# Side-chain replacements in a minibinder against a cytosolic protein

A tyrosine stands on one strand of the target, a cytosolic protein, in a site that also holds nonpolar side chains, acidic residues and a loop with adjacent histidines. Facing it is a helical minibinder of 82 residues.

Target sequence, possibly one domain of the protein: MTLGQKFKRLISNYTETSDHHPVSELKSRYYKSTNVQVFQAVEALLSNDFYQVTSVSAERGEISANIRMPKKAFLVATVISIRPFETAVDFNVTTETALPTDFGYSQKTVLSLYEELDKQLPRIDRS

Starting binder: SLEEVYFAFTILGQIVMAIARKQGADLADASRFSRERRIAVYAELERDGAEDDPAAIAEAERRIAGYIPAYYEHIREKRRQQ

Predicted starting complex, target first:
């Protein structure tokens, strides 16, 4: 059993993306776009009634928000450029629940945010 | 192994978020704590030859062992500054 398979069996109310995440769909995504372009796209994703933005720091490349529905959660988005036209986005979603699991809600939320970004920005394949 | 180190930091991030929620600590700060430490270790392990370098692996393992105590000290320090 691979470490990726072991991770998928974990019960969790928390999902964070990263470059070396054991689940390939949760690896950080990169876009052939400037830091400003990507940061603005992420801000736009969160500009609706489902989110309450609680902090914006262009300096840190960080936006935090409460997710209001369908389940309450806390979101942190991080935008980091490694080159002028190579910018990564990472998400951290933590569901507000007393249960040890959110039945995949935080993971679905992260993947949905990435799917919306992929529609707006030119994604780099980093396989 | 290197793969086990990457997996450990993912799990430790989950634990930090759980601790932060139970302690009433700032969740954005907890996310930042986790991310900064993960990025630092990844950067060290991505340099040429690091996967075969026992010193780099030992350092990563030391950081894993001290990670949760470091988080508790981190939130204690944050509360003292307020």
């Amino acid at each position: 059993m691979t470490l990726g398979q072991k991770f998928k069996r974990l019960i969790s109310n928390y999902t964070e993306t990263s470059d070396h995440h054991p689940v390939s769909e949760l690896k950080s995504r990169y876009y052939k776009s400037t830091n400003v372009q990507v940061f603005q796209a992420v801000e736009a994703l969160l500009s609706n009634d489902f989110y309450q933005v609680t902090s914006v720091s262009a300096e840190r490349g960080e936006i935090s928000a409460n997710i209001r529905m369908p389940k309450k959660a806390f979101l942190v988005a991080t935008v980091i450029s490694i080159r002028p036209f190579e910018t990564a986005v990472d998400f951290n979603v933590t569901t507000e629940t007393a249960l040890p699991t959110d039945f995949g809600y935080s993971q679905k939320t992260v993947l949905s945010l990435y799917e919306e970004l992929d529609k707006q920005l030119p994604r780099i394949d980093r396989s | 192994s290197l793969e086990e180190v990457y997996f450990a930091f993912t799990i430790l991030g989950q634990i930090v978020m759980a601790i932060a929620r139970k302690q009433g600590a700032d969740l954005a700060d907890a996310s930042r704590f986790s991310r900064e430490r993960r990025i630092a270790v990844y950067a060290e392990l991505e340099r040429d030859g690091a996967e075969d370098d026992p010193a780099a692996i030992a350092e990563a393992e030391r950081r894993i062992a001290g990670y949760i105590p470091a988080y508790y000290e981190h939130i204690r320090e944050k509360r003292r500054q307020q």

All structures and effects here come from comparing computed models, and none is measured.

At the start, binder helix 1 lies against target L3, F7 and Y14. Helix 2 crosses the strands at target F74, V76, T78 and E62 and reaches the loop at target H20. Each variant is made from, and compared with, the parent sequence, meaning the best design so far. Replacements are always in the binder.

## R35Q

Predicted binding under R35Q is impaired. In the parent sequence, this helix 2 arginine forms a salt bridge with target E62, and both packs against and hydrogen bonds to target T78. Glutamine is shorter and neutral, so it cannot form the salt bridge, and the variant has no reliable placement on the target.

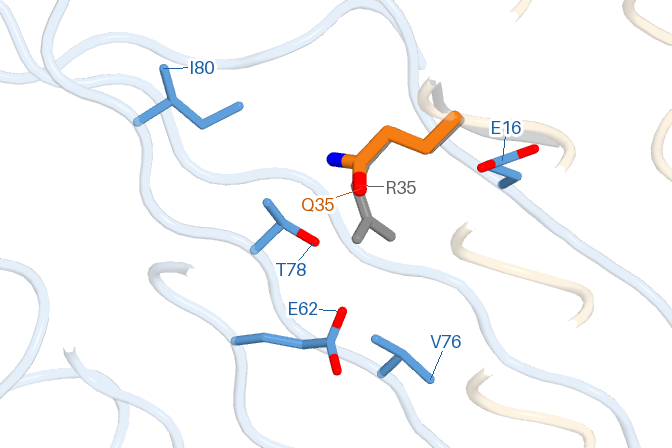
R35Q overlaid on the parent pose, with the old side chain gray, the new one orange and target residues, including E62 and T78, blue. Only one of the repeated predictions is pictured each time, with dashes for its possible hydrogen bonds; only those that persist from model to model count as bonds in the text.

## Y42R

The Y42R replacement loosens the binder's modelled hold. The helix 2 tyrosine rests against target loop residues D19 and H20, whereas the arginine variant finds no dependable pose. A ring may suit this loop better than a flexible cation, despite the nearby acid.

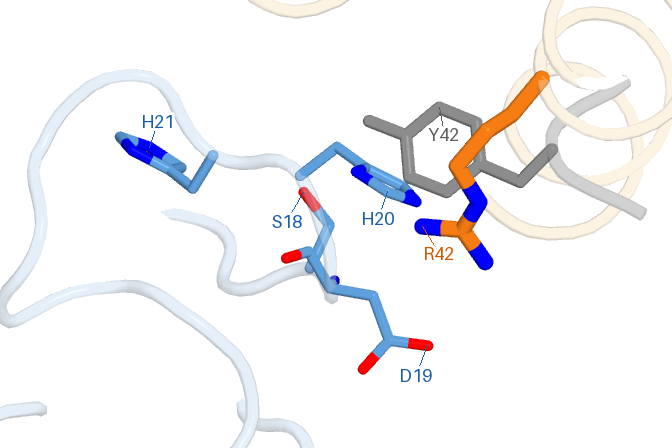
Y42R beside target S18, D19, H20 and H21.

## R35P

The R35P variant probably binds worse, according to the prediction. Arginine's contacts with target E62 and T78 give way to an uncertain pose. Proline removes the charge and lacks a backbone amide hydrogen, so it may also distort helix 2.

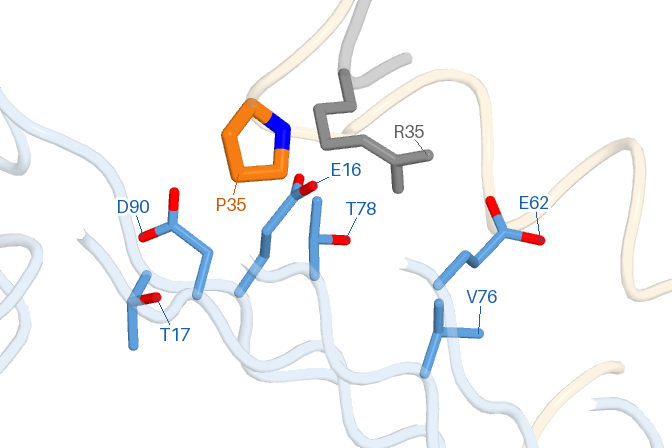
R35P overlaid on the parent pose, near target E62, T78 and D90.

## L27T

The expected effect of L27T on affinity is detrimental. Leucine on helix 2 lies against target F74, and with threonine the binder cannot be placed with confidence. A shorter, more polar side chain plausibly covers that aromatic ring less well.

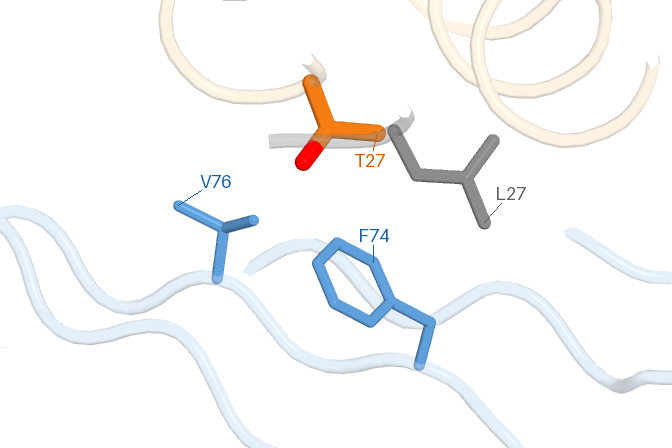
L27T beside target F74 and V76.

## A28W

Modelling suggests that the binder loses affinity upon A28W. This helix 2 alanine also touches target F74, and the tryptophan variant has no clear docking position. There may be too little room between helix and strands for an indole ring.

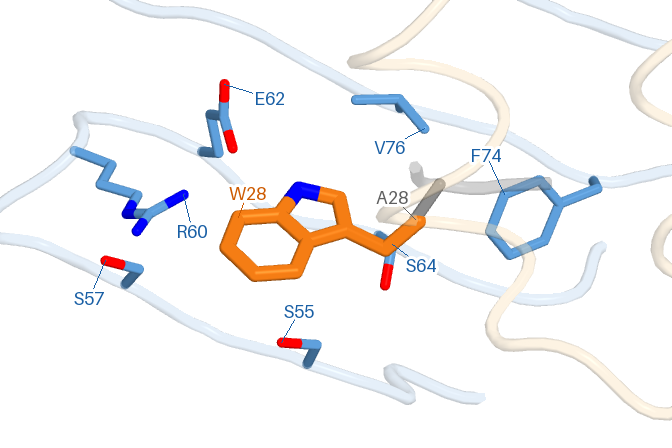
A28W among target S55, E62, S64, F74 and V76.

## R35N

The predicted outcome of R35N is little change in engagement. Asparagine gives up the contacts with target E62 and T78 and finds no lasting partner. The binder shifts, moving its Y6 from target H20 to H21 and P22, with a hydrogen bond to H21. That rearrangement may offset the loss, although the contacts do not explain why glutamine fares worse. The parent sequence stays as it is.

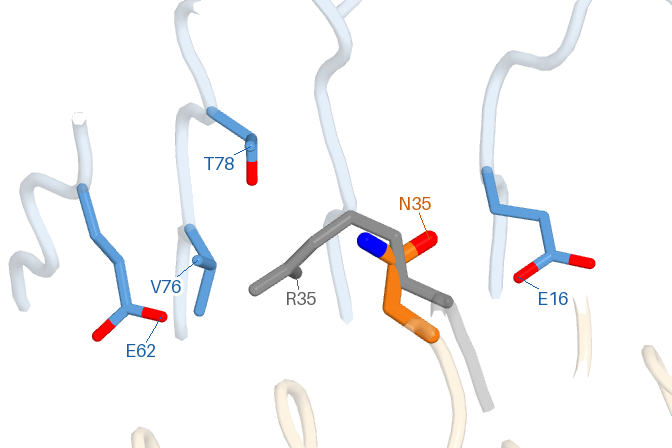
R35N near target E16, E62, V76 and T78.

## Y6H

Computed binding under Y6H is improved. On helix 1, tyrosine leans on target H20, while histidine sits against target H21 and P22 in a shifted pose. Binder Q14 gains a hydrogen bond to target N13, and binder M17 reaches target F74. Meanwhile, binder F7 and Q14 leave target F7, and binder R21 loses its hydrogen bond to the backbone of target T95.

The smaller ring may let the whole helix seat more favorably. Y6H is carried forward.

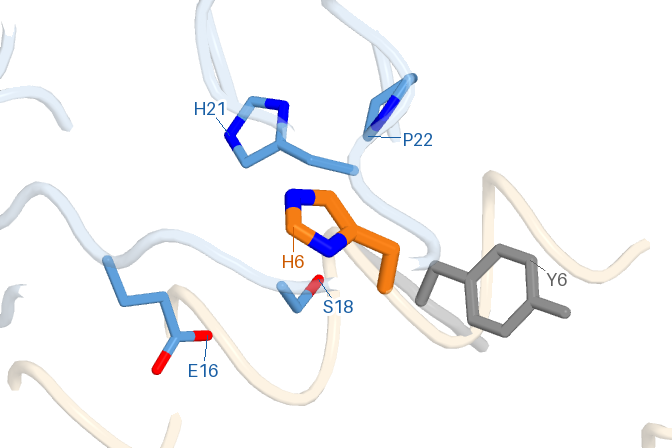
Y6H near target H21 and P22, with the old binder overlaid on the new pose.

## R21E

With R21E, the predicted hold is far looser. The helix 1 arginine now lies against target E96, and the glutamate variant has no trustworthy pose. Repulsion between neighboring carboxylates is a likely cause.

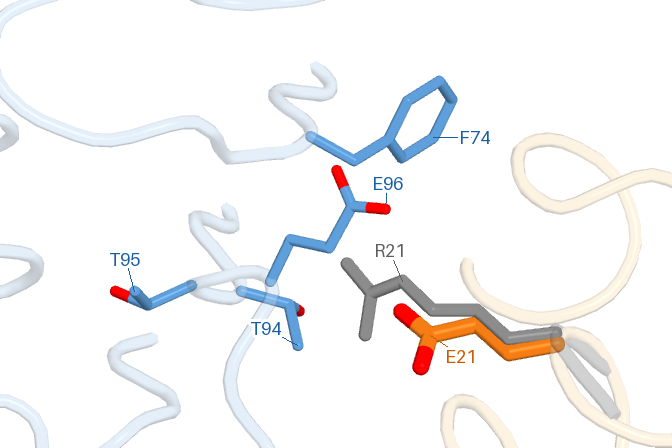
R21E overlaid on the parent pose, near target T94, T95 and E96.

## R32M

The R32M variant is expected to bind much worse. On helix 2, arginine makes a salt bridge with target E62 and packs against target R60, despite their like charges. Methionine keeps much of the length but none of the charge, and the pose becomes uncertain. The salt bridge seems to outweigh the repulsion.

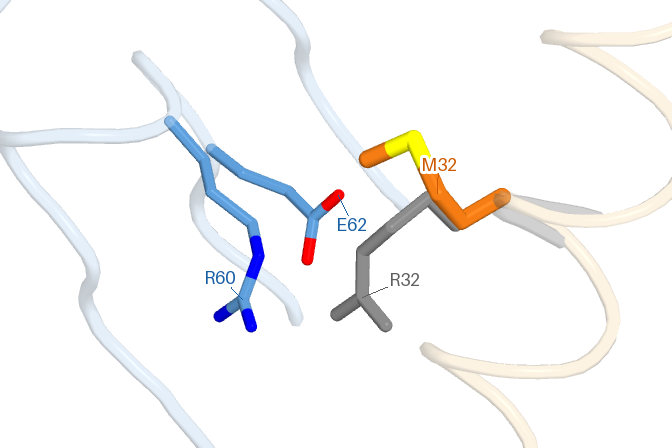
R32M overlaid on the parent pose, beside target R60 and E62.

## R32Y

The computed effect of R32Y on affinity is strongly detrimental. Tyrosine could in principle stack against target R60, but no convincing arrangement emerges. Its hydroxyl is probably a poor substitute for arginine's charge beside target E62.

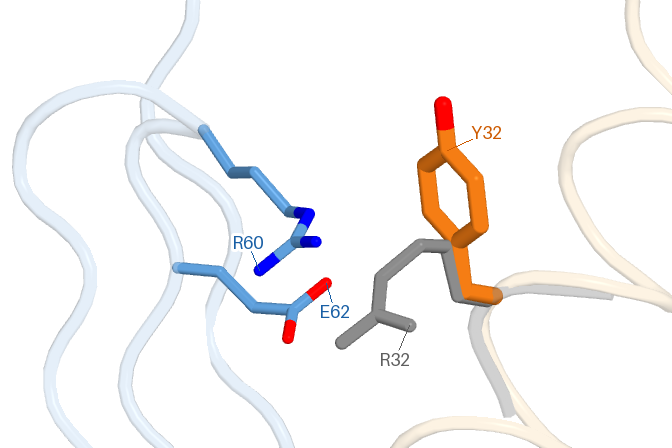
R32Y superimposed on the parent pose, with target R60 and E62.

## R35N with H6 in place

Modelling suggests that R35N, made in the parent sequence carrying H6, costs a great deal of affinity. Here binder R35 rests on target T78 and pairs with target D90, and asparagine leaves the placement unresolved.

The same replacement is about neutral in the starting design. Perhaps its compensating shift is no longer available, since binder H6 already occupies target H21 and P22. A replacement's effect depends on the sequence around it.

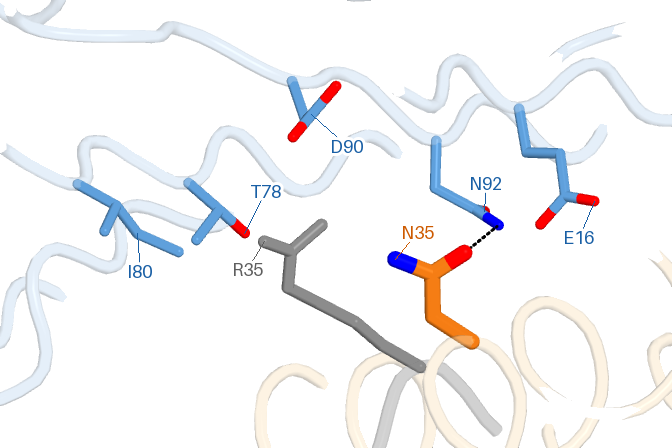
R35N near target T78, I80, D90 and N92.

## A28I

The predicted outcome of A28I is a large loss of engagement. Alanine only grazes target S55, E62, S64, F74 and V76, which might look like space to fill. Yet isoleucine, like tryptophan, yields no reliable pose, suggesting that a small residue lets helix 2 lie close.

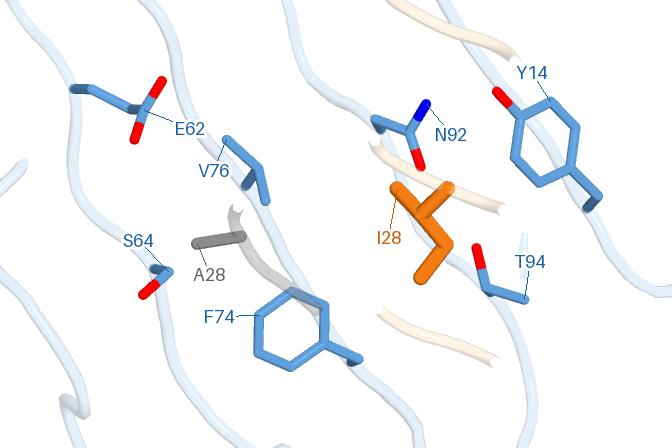
A28I overlaid on the parent pose, among target E62, S64, F74 and V76.

## R32V

Modelled binding under R32V is severely impaired. Valine has neither arginine's reach toward target R60 nor its charge for target E62, and the binder's position is again in doubt. Flexible, aromatic and branched replacements all lose here, which points to the missing charge.

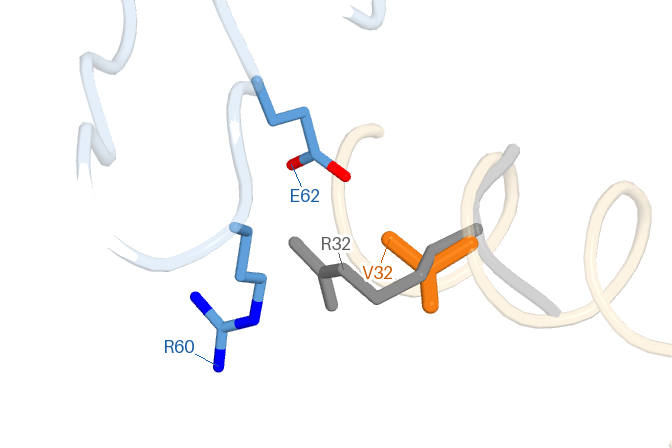
R32V laid over the parent pose, next to target R60 and E62.

## R35L

The R35L replacement makes the expected hold far looser. Leucine might pack on target T78 as arginine does, but it cannot pair with target D90, and no well-defined complex results. Nonpolar bulk appears insufficient beside this acid.

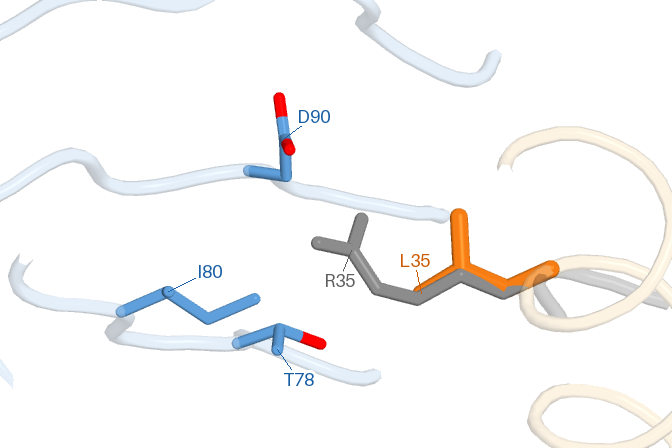
R35L overlaid on the parent pose, near target T78, I80 and D90.

## R21L

The R21L variant is predicted to bind far better. Leucine packs against target E96, as arginine does. Elsewhere, binder R35 trades target T78 and D90 for a salt bridge with target E62, and binder R38 stops packing on target E16.

These contacts do not explain so large a gain. Leucine favors helices and is less flexible than arginine, which may help. Taken with R21E, the result suggests that this position needs no positive charge but tolerates a negative one poorly. R21L joins Y6H in the parent sequence.

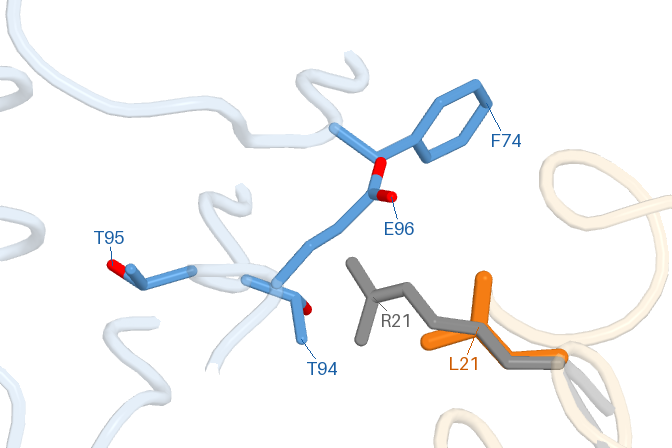
R21L near target F74, T94, T95 and E96.

## T10W and M17S

The expected effect of T10W with M17S on affinity is strongly detrimental. Both lie on helix 1. Threonine only brushes target Y14, while tryptophan packs against target K8, S12 and Y14 and hydrogen bonds to the Y14 backbone. Methionine spans target Y14, F74 and T94, while serine keeps only T94, adding a hydrogen bond.

Lost nonpolar cover may outweigh the new contacts, or tryptophan may fit awkwardly. Neither replacement is tested alone, so the loss belongs to the pair.

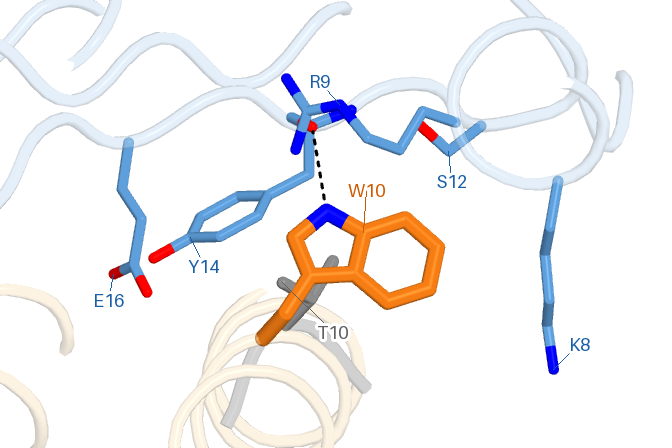
T10W beside target K8, S12 and Y14.

## R35G

Modelling suggests a steep fall in affinity upon R35G. The salt bridge to target E62 disappears, and glycine makes no persistent contact. Binder Q14 and L21 also lose touch with target N13 and E96, respectively. Both the missing charge and glycine's weak preference for helices could contribute.

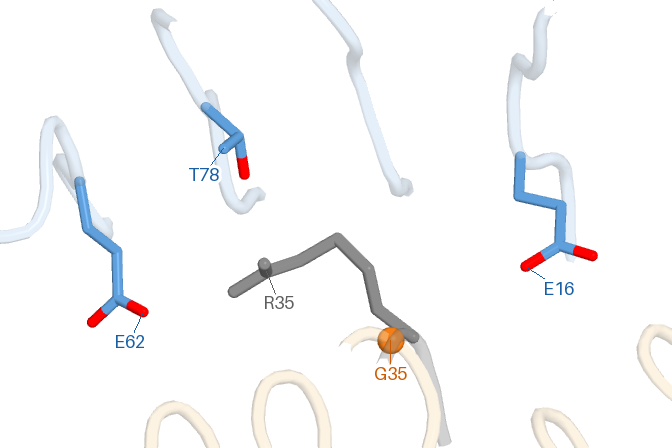
R35G near target E16, E62 and T78.

## E46N

The computed outcome of E46N is a large loss of engagement. Glutamate on helix 2 hydrogen bonds to target H20, and asparagine keeps such a bond while adding packing. Binder R35 and R38 gain packing on target T78 and E16, while binder L21 leaves target E96. The contacts do not account for the loss, though a carboxylate may be a stronger partner for histidine than an amide.

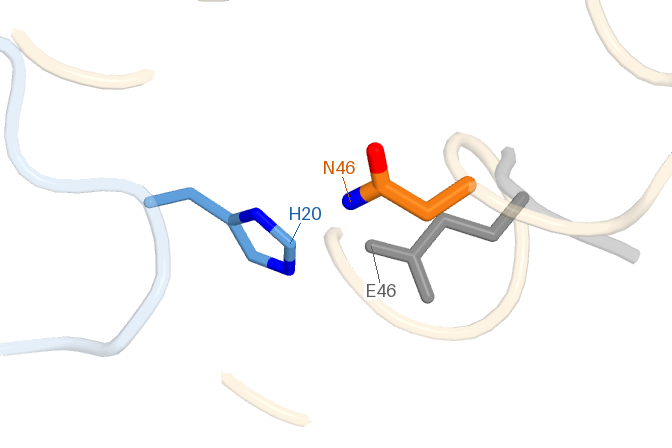
E46N beside target H20.

## S31V and Y42H

Predicted binding under S31V with Y42H is improved. Both lie on helix 2. Serine touches target V76, and valine extends that packing to target N92, while histidine keeps tyrosine's contact with target H20. Binder R35 regains target T78 and its salt bridge with target D90. Binder Q14, M17 and L21 lose packing on target N13, F74 and E96, respectively.

Valine may fill the space over the strands better, and histidine preserves a ring where arginine does not, but their contributions cannot be separated. Both are carried forward.

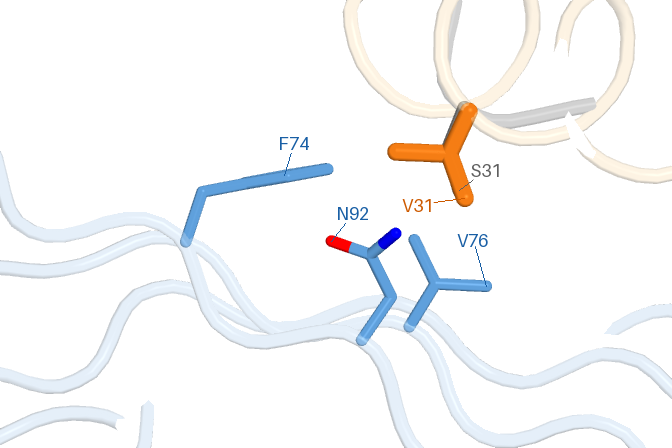
S31V near target F74, V76 and N92.

## The design with Y6H, R21L, S31V and Y42H

The best design overall carries these four replacements. It has a well-defined modelled interface and is predicted to bind far better than the start.

Final binder: SLEEVHFAFTILGQIVMAIALKQGADLADAVRFSRERRIAVHAELERDGAEDDPAAIAEAERRIAGYIPAYYEHIREKRRQQ

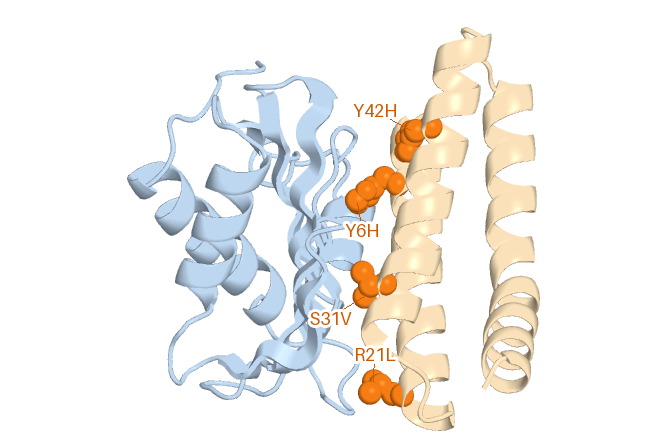
The whole final complex, with the target pale blue, the binder pale orange and the side chains from Y6H, R21L, S31V and Y42H as orange spheres.

## What this target wants from a binder

The predictions favor arginines on helix 2 facing the target's acidic strand residues. Binder R32 pairs with target E62, and binder R35 with target D90 or E62. Every replacement at these positions loses, except R35N in the starting design. Binder R38 pairs with target E16, although no variant tests it.

Over target F74 and V76, the models favor closely fitted nonpolar side chains: leucine at binder position 27, a small alanine at 28 and, as tested together with H42, valine at 31. On helix 1, they favor leucine at 21 and keeping binder T10 with M17, the methionine covering target Y14 and T94. At the target loop, they favor binder H6 against target H21 and P22, and a ring at binder position 42 with glutamate at 46 against target H20.

The predictions argue against bulk at binder position 28, an acid at 21, threonine at 27, neutral residues at 32 or 35, arginine at 42, asparagine at 46, and T10W combined with M17S.